# Designing an antibody Fv against carbon monoxide dehydrogenase

The target is carbon monoxide dehydrogenase from a Deltaproteobacteria bacterium.

Target sequence, possibly a single domain: MHFGGISLQFQKEVEILAPREKVWQFIWDVDRFIACVPGCKEAKTIEEGKRYSATMVEKVGPFKVEFPTTIEVLEREELTHIKAQASGADNKIGSRMKLDLDVNLREQGDKTILGFVAGVDILGKLAALGHGIIKRKADQVLDEFAQAVKTKLEGDR

Starting Fv, numbered sequentially along each chain: VH: QVQLQQSGPGLVKPSQTLSLTCGISGDSLTSLFVSWNWLRQSPSRGLEWLGRTALGIAASNDYAVSMKSRITINPDTSRNQFSLQLNSVTPEDTAVYYCARYQVDVGREGAFAFDVWGRGTLVTVSS VL: QSVLTQPPSASGTPGQRVTISCSGSSSNIGLNGVNWYQQVPGKPPKLLIYYNNKRPSGVSDRFSGSKSGTSASLAISGLQSEDEADYYCEAWDQDTDENVFGGGTKLTVL

In silico complex, binder last:
């Protein structure tokens, strides 16, 4: 049985009509922030500001994939930058996922630009889906996440 | 070279259960990123997807909304086959029934398709 | 009444190019790849085009596909008498979690 690996990098910027301080505050309201990720379930704080867990449930076409995930905050630069790493495994098929994430905030007039730069590594049987399927799914998840964050922050005004 | 071998009776009385079986050779019912499907075709309804079973990543059975109350698809890993049971049939269930494999193509960009089909079984629901 | 809409028939003469349209919605063709199947009378459907424009091994390059928005098109160039068949489009619908088909197009080669 052959187990390959996939590495992908992607990025997204979101314009949010809210002050940077409010966006930053929302990011650290972790229950609300993580809940914006499609398929996120059972989000929990393990160590405030440092470590969190969640279960990510996604469909790739008609196929359901479930990843118990641990999220660790590696760097924090107030109001400007967060570096985090998420890792998870699918216990049933021996697949692992690692996500390296950089989140950036900058002000532009009366808006905040929320930027994501991410690197994803997938190992094991799940990698057999290939780059295209995984990239399309990752792009979809990121777009939905960004829209949900924007809606929450702009709706709270 | 994957082949699907269909079997089952071609005549069923109204209100009874339609039962068909699809045997798989050249592939496994448990193959990753593969689902095993039942479809049917009639002049009045054309080609309809009825449901699927998938065992590779996570076991699941999914059925067309219109069929959910009457349909069951059962995988049998020991015989490498899967079945269709459709309860309470009426003449509107008369059709050619197909089993088909739905899988990711090699070297693909998010591509899933029905790439292997059984030969079809005409099932007549006779009043 | 099929979820995807195809013309019920199409025709052409040998050597010509024919196109067959398929219209869907944002939850199926708009989000997902479109597949095309050829069905000769008395036989099961055969995969002809997958993911909008890709051909399986063994399918002639006279067959091509495209997608724009919520619509797709199958094109057959250099039409031959063997192309006389029914043609179906198909896509996965994200909202219903069902594979949905067009009503089929009967192609006649004149």
């Amino acid at each position: 049985m052959h187990f390959g690996g996939i590495s992908l990098q992607f990025q997204k910027e979101v314009e949010i009509l809210a002050p940077r301080e409010k966006v930053w505050q929302f990011i650290w309201d972790v229950d609300r922030f993580i809940a914006c990720v499609p398929g996120c379930k059972e989000a929990k704080t393990i160590e405030e500001g440092k470590r969190y867990s969640a279960t990510m449930v996604e469909k790739v076409g008609p196929f359901k994939v479930e990843f118990p995930t641990t999220i660790e905050v590696l760097e924090r630069e107030e109001l400007t930058h967060i570096k985090a790493q998420a890792s998870g495994a699918d216990n049933k098929i021996g697949s692992r996922m690692k996500l390296d994430l950089d989140v950036n905030l900058r002000e532009q007039g009366d808006k905040t630009i929320l930027g994501f730069v991410a690197g994803v590594d997938i190992l094991g049987k799940l990698a057999a889906l290939g780059h295209g399927i995984i990239k399309r799914k990752a792009d979809q998840v990121l777009d939905e996440f960004a829209q949900a964050v924007k809606t929450k922050l702009e709706g709270d005004r | 070279q994957v082949q699907l071998q269909q079997s089952g009776p071609g005549l069923v009385k109204p209100s009874q259960t339609l039962s068909l079986t699809c045997g798989i050779s050249g592939d496994s019912l448990t193959s990753l990123f593969v689902s095993w499907n039942w479809l049917r075709q009639s002049p009045s309804r054309g080609l309809e997807w009825l449901g699927r079973t998938a065992l590779g990543i996570a076991a699941s059975n999914d059925y067309a909304v219109s069929m959910k109350s009457r349909i069951t698809i059962n995988p049998d890993t020991s015989r490498n086959q899967f079945s269709l049971q459709l309860n309470s049939v009426t003449p509107e269930d008369t059709a050619v029934y197909y089993c088909a494999r739905y899988q990711v193509d090699v070297g693909r960009e998010g591509a899933f398709a029905f790439d292997v089909w059984g030969r079809g079984t005409l099932v007549t629901v006779s009043s | 009444q099929s979820v995807l809409t195809q013309p019920p028939s199409a025709s052409g003469t040998p050597g010509q190019r024919v196109t067959i349209s398929c219209s869907g919605s944002s939850s199926n063709i708009g989000l997902n790849g479109v597949n095309w199947y050829q069905q000769v009378p008395g036989k099961p459907p055969k995969l002809l085009i997958y993911y909008n424009n890709k051909r399986p091994s063994g399918v002639s390059d006279r067959f091509s596909g495209s997608k724009s928005g919520t619509s797709a098109s199958l094109a057959i160039s250099g039409l031959q008498s063997e192309d006389e068949a029914d043609y179906y489009c198909e896509a996965w619908d994200q909202d219903t979690d069902e594979n949905v088909f067009g009503g089929g197009t009967k192609l006649t080669v004149l």

Every structure and every effect on binding described here comes from computational prediction, not measurement.

## Around CDR-H3

How does the starting design, the first reference, respond to VH V104R in CDR-H3?

Result: The mutation is expected to hurt. VH V104 lightly brushes target L129 and I133, and with arginine the complex cannot be modelled reliably. A long, charged side chain probably fits poorly beside these hydrophobic helix residues. The reference is unchanged.

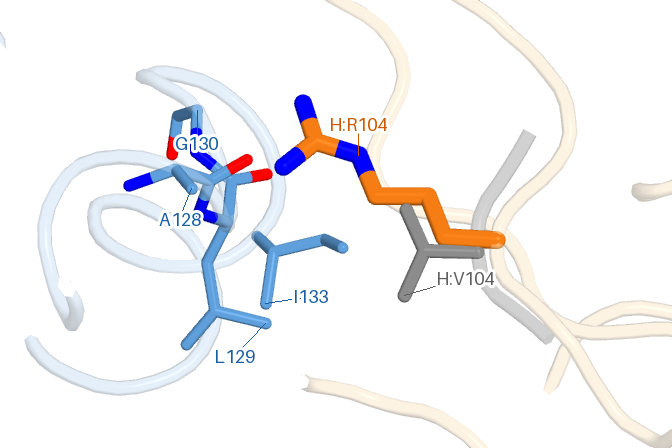
VH V104R is overlaid on the reference pose near target L129 and I133, with the old side chain gray, the new one orange and target residues blue. Only one of the repeated predictions is pictured each time, with dashes for its possible hydrogen bonds; the text counts only contacts that most of the models share.

What happens when VH R52Y in CDR-H2 is paired with VH G110D in CDR-H3?

Result: This design is inferior by the score and is set aside. In the reference, VH R52 rests against target P62, close to the like charge of target K59, while the backbone of VH G110 hydrogen-bonds to target R136. Both charge changes look sensible on paper, yet the design has no dependable pose, and neither mutation can be blamed individually.

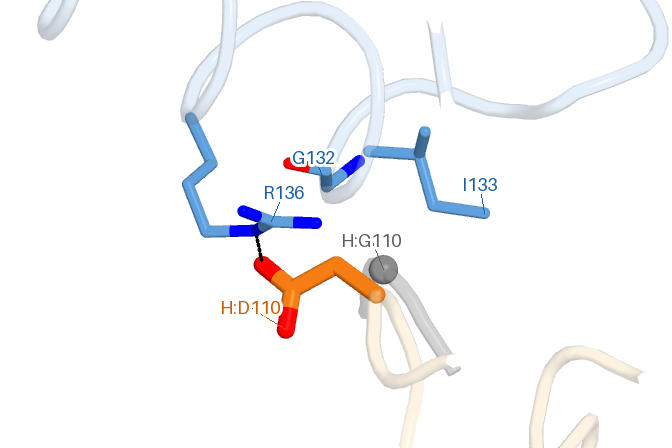
VH G110D is shown with target G132, I133 and R136.

What is the effect of VH E109T, which removes a negative charge from CDR-H3?

Result: The modelled interface deteriorates, so the glutamate stays. VH E109 has no stable contact with the target in this reference, and the threonine design cannot be placed with confidence. The contacts do not explain the loss.

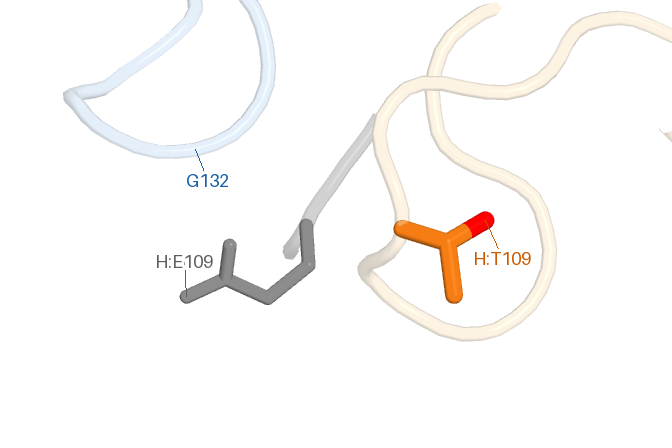
VH E109T is shown beside target G132.

Does removing a methyl group from CDR-H3, through VH A111G, matter?

Result: The mutation is computed to be favorable, and this design becomes the reference. VH A111 makes no lasting contact, and the glycine only grazes target I133. The clearer gain lies elsewhere, as VL Y51 in CDR-L2 now lies against target R136 and hydrogen-bonds to it. Glycine's small size and flexible backbone may let the neighboring loops settle against the helix.

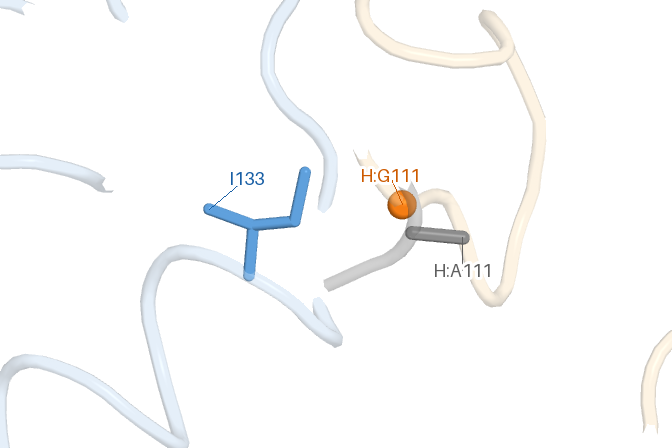
VH A111G is shown beside target I133.

What does VH G110E, one position earlier in the loop, do to this reference?

Result: Predicted binding is essentially unchanged, and the mutation is not kept. The glutamate retains the glycine's backbone hydrogen bond to target R136 and adds a salt bridge to it. The cost of stripping water from the charges, or of losing glycine's flexibility, may offset that attraction.

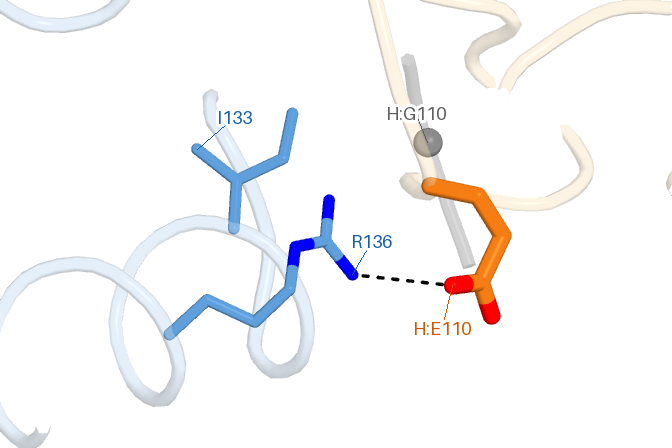
VH G110E is shown with target I133 and R136.

## Around target F63 and I133

How does the design fare with VH A54I, a larger hydrophobic residue in CDR-H2?

Result: The modelled interface improves, making this the new reference. VH A54 has no steady contact in the preceding reference, whereas the isoleucine reaches the ring of target F63. VH I57 also gains contact with that ring, and VH F112 with target I133. The branched side chain plausibly fills a gap and steadies the surrounding nonpolar packing.

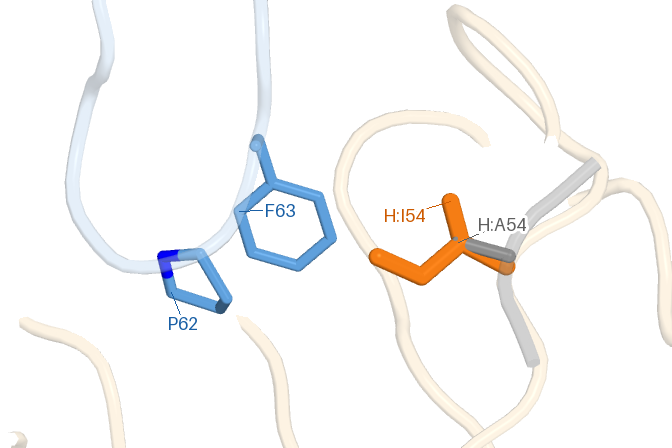
VH A54I is shown with target P62 and F63.

What follows from putting a larger hydrophobic residue into CDR-H3 with VH G111L?

Result: It is expected to hurt greatly, and the glycine is retained. VH G111 only skims target I133, and with leucine no trustworthy pose emerges. Since glycine outperforms both alanine and leucine, this position probably needs minimal bulk or a backbone shape that glycine adopts easily.

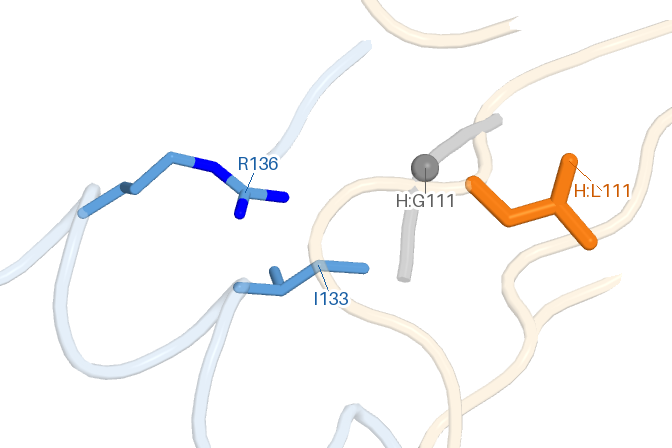
VH G111L is overlaid on the reference pose near target I133 and R136.

What if two aromatic residues are replaced together, by VH F112Q in CDR-H3 and VL Y51I in CDR-L2?

Result: The pair is far inferior by the score and is dropped. VH F112 nestles against target V60, F63 and I133, while the polar glutamine only brushes target P62, F63, L129 and I133. VL I51, lacking a ring and a hydroxyl, loses the tyrosine's packing and hydrogen bond with target R136.

The pose also shifts. VH L32, F33 and V104 gain contacts with target I93, K125 and F63, respectively, and VH S35 leaves target F63. These gains apparently cannot replace what the aromatic residues supply, although each mutation's share of the loss is unknown.

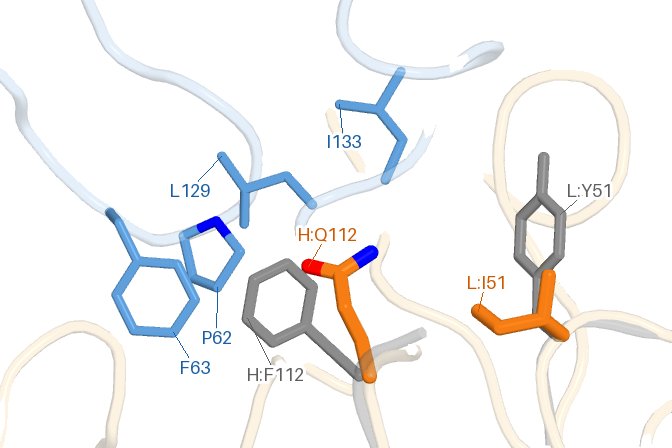
VH F112Q and VL Y51I are shown near target P62, F63, L129 and I133, with the reference binder overlaid on the new pose.

How does VH A58W, which adds a bulky ring to CDR-H2, compare with the reference?

Result: The two are about level by the score, so the alanine remains. VH A58 scarcely reaches target K64, while the tryptophan spreads across target K64, V65, E66 and K92. This mostly charged surface may offer little reward for being covered by a large ring.

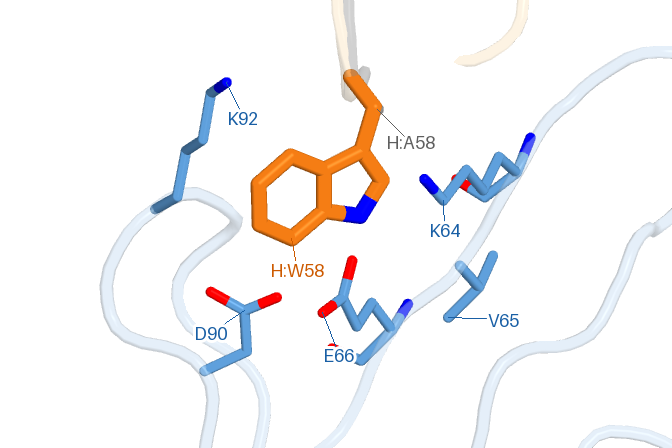
VH A58W is shown with target K64, V65, E66, D90 and K92.

## CDR-L3 and the target's G61–P62 loop

What comes of VL W92N, which puts a small polar side chain into CDR-L3?

Result: The mutation is computed to be unfavorable and is not carried forward. The tryptophan lies against target K59, G61 and P62, whereas asparagine offers only a hydrogen bond to target K59. Elsewhere, VH F33 gains contact with target K125 and A128, and VH I54 with target P62, while VH S35 loses target F63. The hydrogen bond seems a poor exchange for a ring covering the loop.

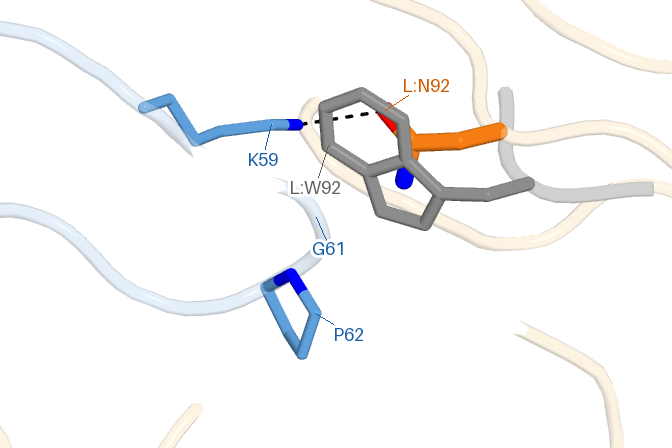
VL W92N is shown with target K59, G61 and P62.

How does VL W92Y perform alongside VH D105I in CDR-H3?

Result: Together they are expected to help, and both enter the reference. Like the tryptophan, the tyrosine covers target G61 and P62, and it adds hydrogen bonds to target K59 and the backbone of target G61. VH L32, I54 and F112 gain packing with target I93, P62 and L129, respectively.

VH position 105 has no persistent contact before or after. A ring that both packs and hydrogen-bonds is an appealing explanation, but no design separates it from an indirect effect of VH D105I.

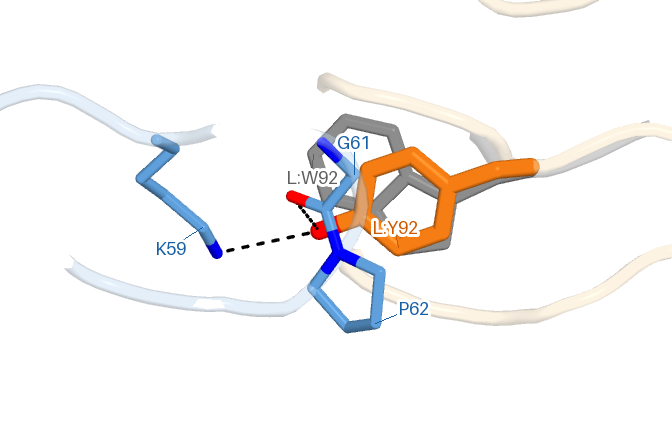
VL W92Y is shown with target K59, G61 and P62.

## The VH loops beside the target helix

What happens when CDR-H3 carries both VH G110E and VH F112L?

Result: The modelled interface deteriorates sharply, and the reference stands. There, the VH G110 backbone hydrogen-bonds to target R136, and VH F112 sits among target V60, F63, L129 and I133. The double mutant has no reliable pose, so its contacts cannot reveal the cause.

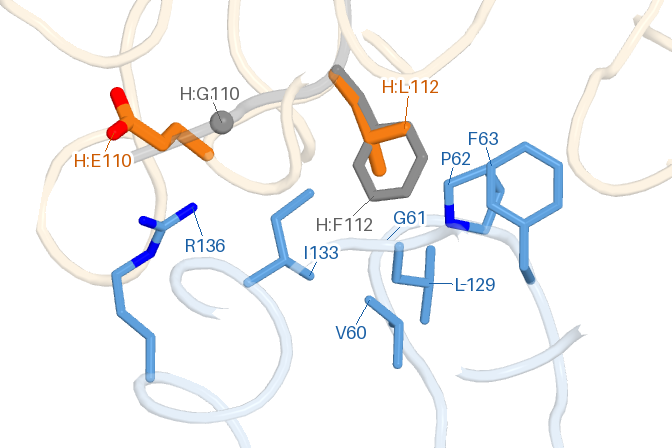
VH G110E and F112L are overlaid on the reference pose near target V60, F63, L129, I133 and R136.

And what does VH F112L do by itself?

Result: It is computed to be roughly neutral, and the phenylalanine is kept. Leucine holds on to target V60 and F63 but gives up target L129 and I133. VH L32 also loses target I93, and VH Y102 loses target F63. A smaller hydrophobic residue thus appears adequate here.

Adding VH G110E to this design gives the large loss just seen, although that mutation is neutral in an earlier reference. Separately tolerated mutations may be incompatible, or a mutation's effect may change as the surrounding sequence does.

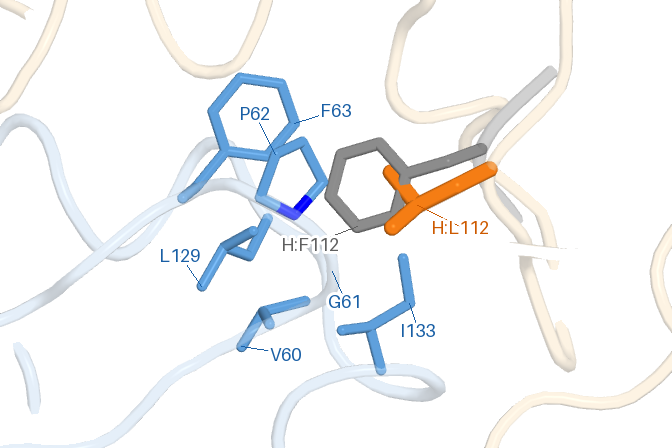
VH F112L is shown with target V60, F63, L129 and I133.

What is the outcome of combining VH V34Y in CDR-H1 with VH E109R in CDR-H3?

Result: The combination is computed to be strongly unfavorable, and neither mutation is adopted. In the reference, VH V34 makes only glancing contact with target F63, and VH E109 now forms a salt bridge and a backbone hydrogen bond with target R136. The mutant cannot be positioned confidently. Arginine could repel target R136 and tyrosine could crowd its surroundings, but their effects are not separated.

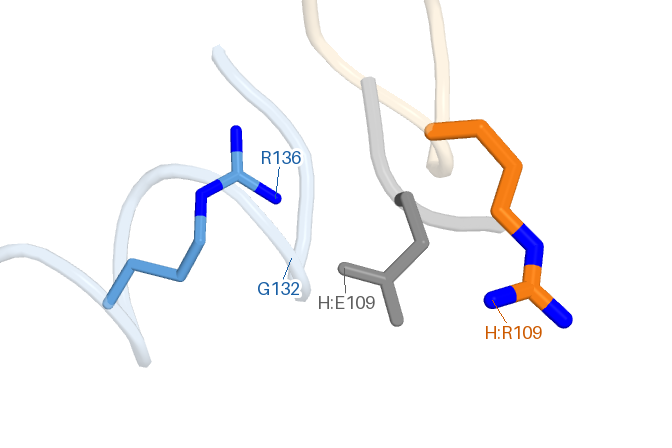
VH E109R is overlaid on the reference pose near target G132 and R136.

## The whole interface

The best design carries VH A54I, VH D105I, VH A111G and VL W92Y. It is far superior to the start by the score, and its interface is predicted with moderate confidence.

Final sequence: VH: QVQLQQSGPGLVKPSQTLSLTCGISGDSLTSLFVSWNWLRQSPSRGLEWLGRTILGIAASNDYAVSMKSRITINPDTSRNQFSLQLNSVTPEDTAVYYCARYQVIVGREGGFAFDVWGRGTLVTVSS VL: QSVLTQPPSASGTPGQRVTISCSGSSSNIGLNGVNWYQQVPGKPPKLLIYYNNKRPSGVSDRFSGSKSGTSASLAISGLQSEDEADYYCEAYDQDTDENVFGGGTKLTVL

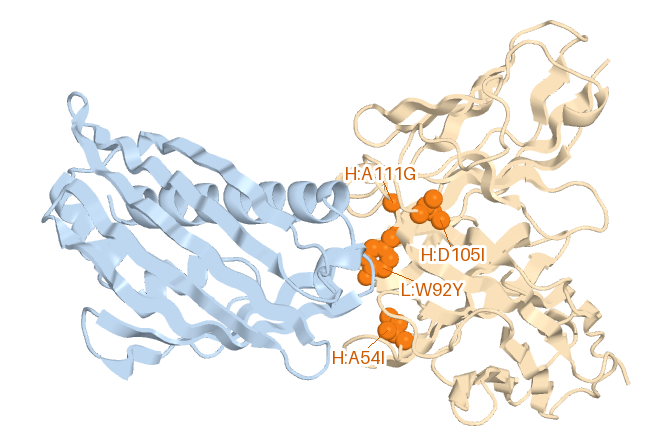
The final complex is shown with the target pale blue, the binder pale orange and the side chains that differ from the start as orange spheres.

The predictions favor hydrophobic packing around target F63 and the nearby helix residues L126, L129 and I133, supplied by VH F33, I54, I57, V104 and F112. Isoleucine is preferred to alanine at VH 54, and leucine is tolerated at VH 112. Over target G61 and P62, they favor an aromatic residue at VL 92, with a hydrogen-bonding tyrosine in the best design.

Polar partners flank this patch. VL Y51, VH E109 and the VH G110 backbone engage target R136, while VL Y92 and D97 engage target K59. Glycine is preferred at VH 111.

The predictions disfavor bulk at VH 111, arginine at VH 104, asparagine at VL 92 and loss of the glutamate at VH 109. They also argue against pairing VH G110E with F112L, VH R52Y with G110D, or VH F112Q with VL Y51I. Extra contacts alone, as with VH A58W or G110E, bring no predicted gain.